The target is a putative quinol monooxygenase from Simiduia, or possibly one domain of it: MSATRINRFVAKAGQADALKLFLTELIPYITASPGCESCELLQQESQKTEFFIVEKWHDKAAHQASVAGFPKDKIQSAMALLAEAPQGNYYQRC

The starting binder is a nanobody: QVQLQESGGGLVQAGGSLRLSCAASGRTSSILAMGWFRQAPGKEREFVTAIDLFFSYTNYADSVKGRFTISRDNAKNTAYLQMNSLKPEDTAVYYCAGQSGKDYPKPSAYDYWGQGTQVTVSS

The predicted pose of the binder on its target:
Amino acid sequence: MSATRINRFVAKAGQADALKLFLTELIPYITASPGCESCELLQQESQKTEFFIVEKWHDKAAHQASVAGFPKDKIQSAMALLAEAPQGNYYQRC
Amino acid sequence: QVQLQESGGGLVQAGGSLRLSCAASGRTSSILAMGWFRQAPGKEREFVTAIDLFFSYTNYADSVKGRFTISRDNAKNTAYLQMNSLKPEDTAVYYCAGQSGKDYPKPSAYDYWGQGTQVTVSS
Repeated sequence: MSATRINRFVAKAGQADALKLFLTELIPYITASPGCESCELLQQESQKTEFFIVEKWHDKAAHQASVAGFPKDKIQSAMALLAEAPQGNYYQRC
Repeated sequence: QVQLQESGGGLVQAGGSLRLSCAASGRTSSILAMGWFRQAPGKEREFVTAIDLFFSYTNYADSVKGRFTISRDNAKNTAYLQMNSLKPEDTAVYYCAGQSGKDYPKPSAYDYWGQGTQVTVSS
């Protein structure tokens, strides 16, 4: 079953550029993951601290494997830049 | 350090529901995932569910899919386990667990554990 993943990230004040850098570097990892069909990083036009990553996956298992393979120490560094824990869900095409 | 405190366990009839809570305190910003495990008498501790806090990904054991839901309240640093359609085989001590991305001694292992809360499902 194909899967769409949409994750929302919000940086702390003054940390938008740092978060953007991290998320930009995350995109090649996601794109190279087996089963990734597309990956796009978006920044809100006015609220520069708000970002979305929209991912298309062959199935949920491919997304799960990509998540499991990402280094935890890099995640912890990124968490320090965030105003809140990221929000994300699976979506299906209507 | 991180402390985890479970609550919400008890006795319930088969088909019923319970909601477990796990409150995290201390250096909670170091927690990258929160999860639930359970252990029935004479059995090994088994994975129930977890939520990855950065990717917001949830994973469920096959035995609980469709019946249990993990969620969290970021403002309260609390994870919840909603357990519906309970069966006698769900009877166990339920443990909350947290994982940090710190030093390497236990990749994919959880570093913090609560003391457990008993769930008993009578037929």

The site combines helical target residues, including F22, V67, F70, I75 and M79, with strand residues R5, F9, Q87 and G88 and the loop around P86. The nanobody meets it mainly through CDR2 residues F54 to Y57, helped by L32 in CDR1 and N74 in the framework. Numbering runs sequentially along each chain and follows no antibody scheme. Every structure, gain, loss and neutral result here is computed rather than measured.

Here L32->A and F55->T are examined together. Predicted binding to the target is diminished by them. In the starting binder, L32 rests against target K72, I75 and Q76, while F55 lies against target V67, F70 and I75. The mutant has no reliably modelled position. Smaller side chains probably cover less of the hydrophobic surface around I75, though neither replacement can be blamed alone.

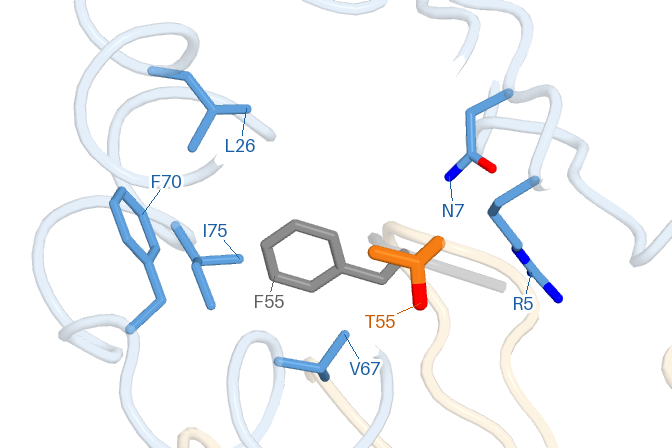
F55->T is overlaid on the earlier pose, with the old side chain gray, the new one orange, and target residues including V67, F70 and I75 blue. In every panel, a dashed line is a polar contact in that particular model; only those that persist from model to model count as bonds in the text.

The S56->K mutant is built from the incumbent, the best design so far and still the starting one. It is predicted to be the weaker binder. Binder S56 hydrogen-bonds through its backbone to target R5 and also bonds to the backbones of target P86 and G88. The lysine cannot be placed with confidence, but a long, charged chain may not fit so close to the strand.

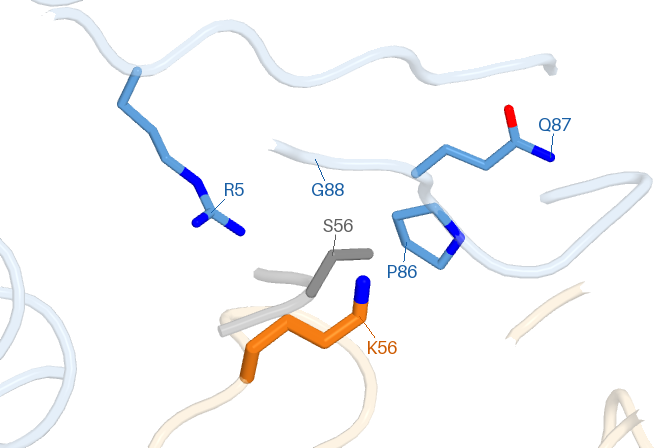
S56->K is shown with target R5, P86, Q87 and G88.

With S56->G, the binder is expected to bind less tightly. No dependable complex emerges. Glycine leaves no side chain to meet target Q87 and G88 and may also loosen CDR2, so smallness alone seems insufficient.

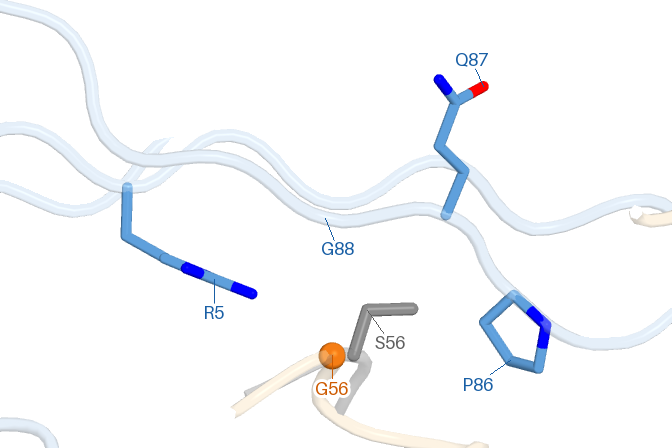
S56->G appears beside target R5 and P86 to G88.

What S30->G in CDR1 and S108->T in CDR3 do to predicted binding is leave it about as is. Binder S30 only grazes target Q76, glycine keeps no lasting contact, and position 108 has none in either form. Elsewhere, binder R72 and K102 gain hydrogen bonds to the backbones of target P86 and V67, respectively, without evident benefit. Neither replacement is kept.

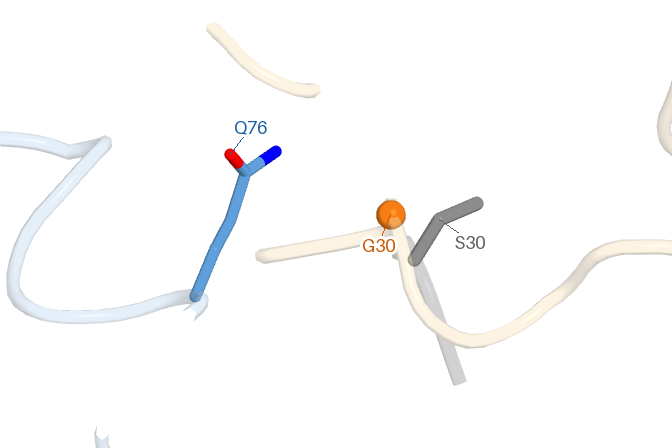
S30->G is drawn with target Q76.

Here F54->L is examined, and modelled binding is diminished by it. Binder F54 occupies a hydrophobic pocket lined by target F9, F22, I75, A78, M79, L82 and P86. The mutant's placement is uncertain. Since leucine is also nonpolar, the ring's size and flat shape probably matter.

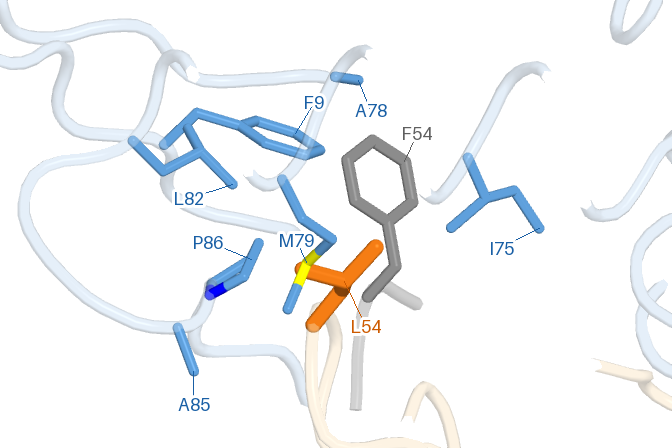
F54->L is overlaid on the earlier pose among target F9, I75, M79 and L82.

The S56->V mutant, built from the incumbent, is computed to be the stronger binder. Valine keeps the backbone hydrogen bond to target R5 and gives up serine's bonds to P86 and G88, sitting against P86, Q87 and G88. Binder S30 also gains a backbone hydrogen bond to target Q76. A compact, branched side chain plausibly suits this strand surface and steadies an extended backbone. This mutant becomes the incumbent.

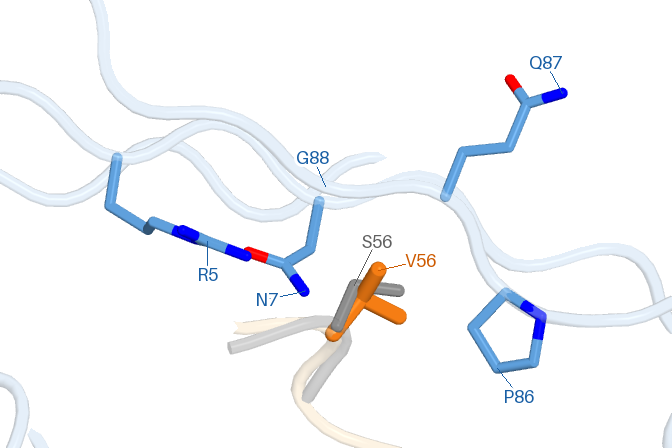
S56->V is shown with target R5, N7 and P86 to G88.

With F55->L, the binder is expected to bind far less tightly. In the incumbent, the F55 backbone hydrogen-bonds to target R5 and N7, and its ring nestles among target L26, V67, F70 and I75. The mutant yields no trustworthy arrangement, but leucine likely underfills this pocket and loses the aromatic pairing with F70.

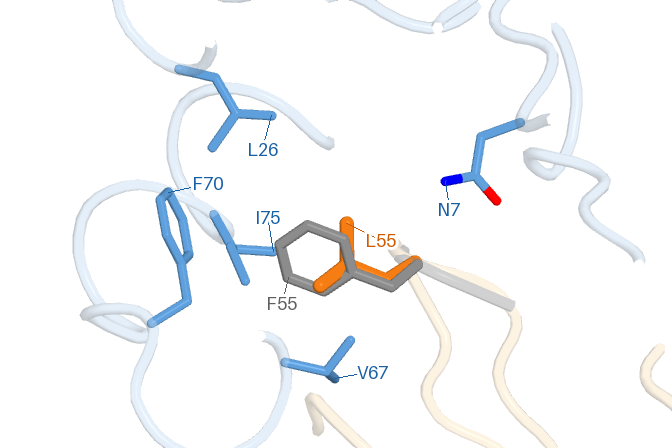
F55->L appears among target L26, V67, F70 and I75.

What S30->M does to computed binding is leave it essentially unchanged. The hydrogen bond to target Q76 comes from the binder's backbone and survives, while methionine finds no new partner. The side chain here appears to matter little, and serine stays.

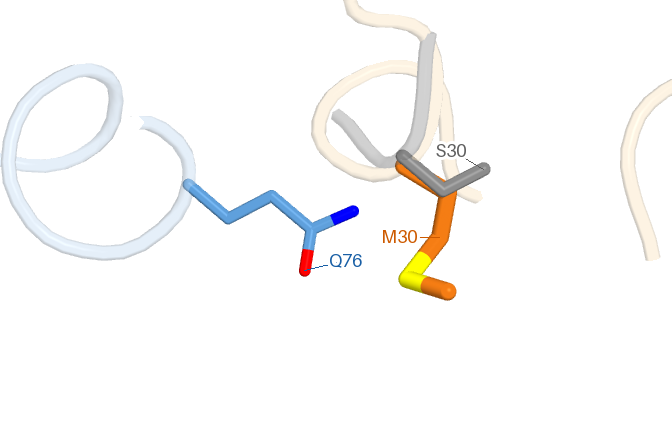
S30->M is drawn beside target Q76.

Here F55->Y is examined. Predicted binding is diminished by it. The backbone bonds to target R5 and N7 persist, as does contact with V67 and I75, but the ring loses target L26 and F70, and binder F54 loses target A78. The polar hydroxyl probably keeps the ring from seating fully and disturbs its neighbour.

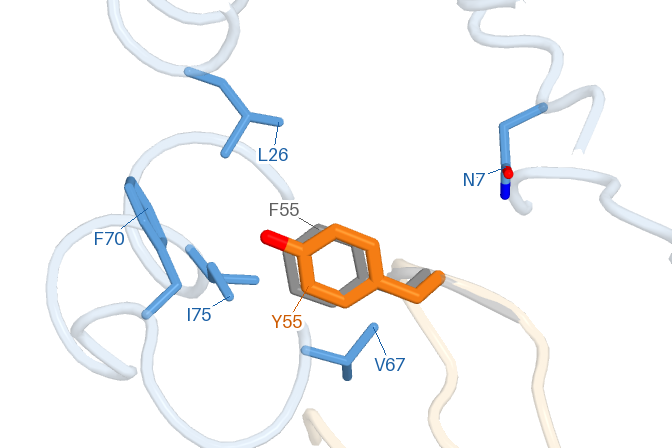
F55->Y is shown with target N7, L26, V67, F70 and I75.

The Y57->L mutant is built from the incumbent and is the stronger binder by prediction. The incumbent's tyrosine leans on target H63 and Q64. Leucine keeps Q64 and exchanges H63 for V67 and Y90, suggesting that it fits better between helix and strand. L57 joins V56 in the incumbent.

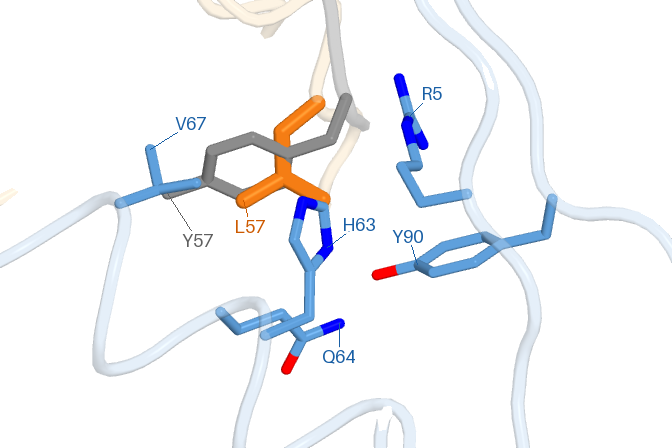
Y57->L appears with target H63, Q64, V67 and Y90.

With L53->I and F54->L, both in CDR2, the binder is expected to bind much less tightly. Binder L53 merely brushes target M79 and P86, whereas F54 fills the adjoining pocket. The mutant cannot be positioned reliably. Losing the ring probably contributes, but the steeper fall than with F54->L alone cannot be pinned on isoleucine, because the incumbent has also changed.

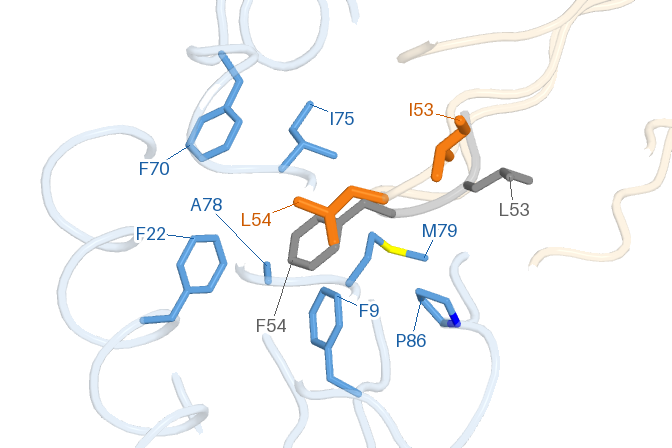
L53->I and F54->L are drawn with target F9, F22, I75, M79 and P86.

What S29->G and L57->F do to modelled binding is weaken it. In CDR1, position 29 loses a faint touch on target Q76 and keeps one on M79. Binder F57 retains target Q64 but loses V67 and Y90. That resembles the tyrosine just replaced and hints that rings fit less well here, although the glycine may share responsibility.

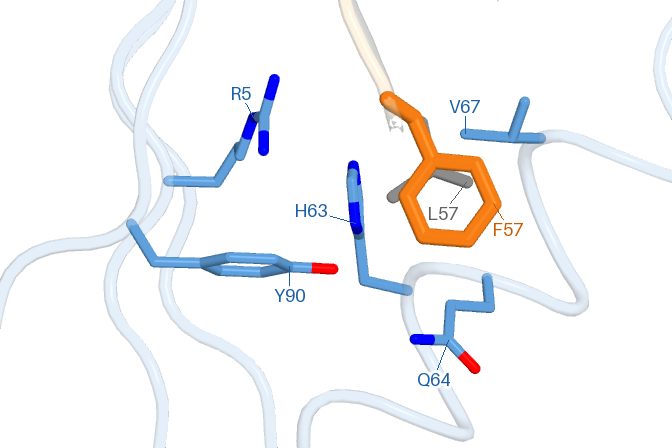
L57->F is shown beside target H63, Q64, V67 and Y90.

Here V56->E is examined, and computed binding is diminished by it. Glutamate preserves the backbone bond to target R5 and the contacts with P86 and Q87, and trades packing against G88 for a hydrogen bond to its backbone. That bond may not repay the cost of partly burying a charge.

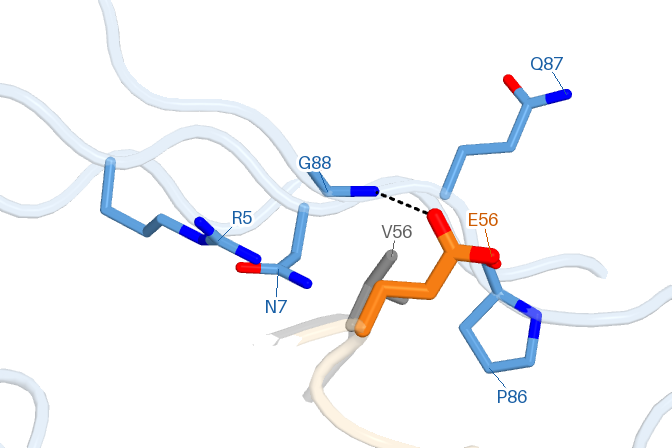
V56->E appears with target R5, N7 and P86 to G88.

The mutant carrying D52->A and F54->Y, built from the incumbent, is predicted to be by far the weaker binder. In CDR2, D52 only skims target V67, while F54 is surrounded by nonpolar target residues such as F9, F22 and L82. No convincing pose is found. A buried hydroxyl could be costly, or the aspartate could support the loop's shape, and this pair cannot separate the two effects.

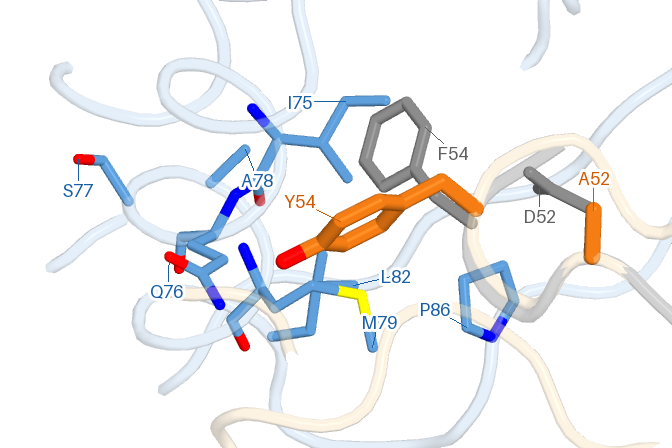
D52->A and F54->Y are overlaid on the earlier pose near target I75, A78, M79 and L82.

With F54->V, the binder is expected to bind far less tightly. Its contacts cannot be modelled with confidence, but valine is probably too short to span the pocket from target F9 and F22 to M79 as phenylalanine does.

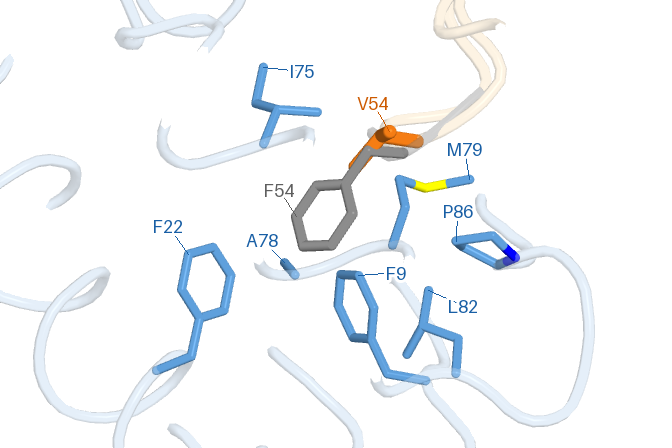
F54->V is drawn among target F9, F22, I75, M79 and L82.

What S100->D and K102->N in CDR3 do to predicted binding is strengthen it. Position 100 stays in glancing contact with target K72 and Q76. Binder K102 lightly touches target A68 and K72, whereas asparagine hydrogen-bonds to the A68 backbone. The binder's framework K76 also gains a hydrogen bond to the backbone of target L82 and settles against E84 and A85. Less positive charge near target K72 may help, but neither replacement is tested alone. Both are kept.

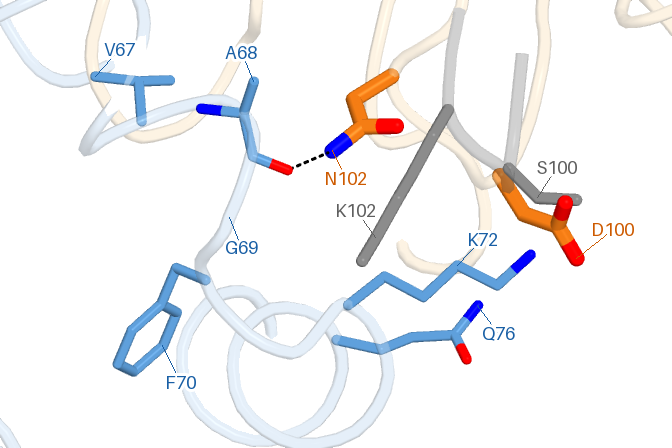
S100->D and K102->N are shown with target A68, K72 and Q76.

The best design overall carries S56->V, Y57->L, S100->D and K102->N: QVQLQESGGGLVQAGGSLRLSCAASGRTSSILAMGWFRQAPGKEREFVTAIDLFFVLTNYADSVKGRFTISRDNAKNTAYLQMNSLKPEDTAVYYCAGQDGNDYPKPSAYDYWGQGTQVTVSS

It is predicted to bind far better than the starting nanobody, with moderate confidence in the modelled interface.

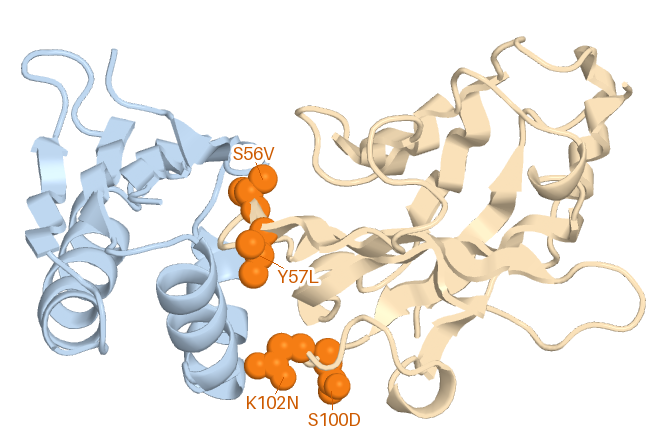
The whole final complex is shown with the target pale blue, the binder pale orange, and side chains that differ from the start as orange spheres.

The predictions favor a binder anchored by CDR2, with phenylalanine at 54 in the target's F9, F22 and M79 pocket and phenylalanine at 55 against L26, V67 and F70, backed by main-chain hydrogen bonds to target R5 and N7. Beside these, they favor aliphatic side chains: valine at 56 along target P86 to G88, and leucine at 57 between V67 and Y90. In CDR3 they favor the acidic and neutral polar pair D100 and N102 near target K72, while binder position 30 appears tolerant. They disfavor smaller side chains at 54 or 55, tyrosine at 55, and glycine or long charged residues at 56. Tyrosine at 54, phenylalanine at 57 and alanine at 32 also look unpromising, though that evidence comes only from paired replacements.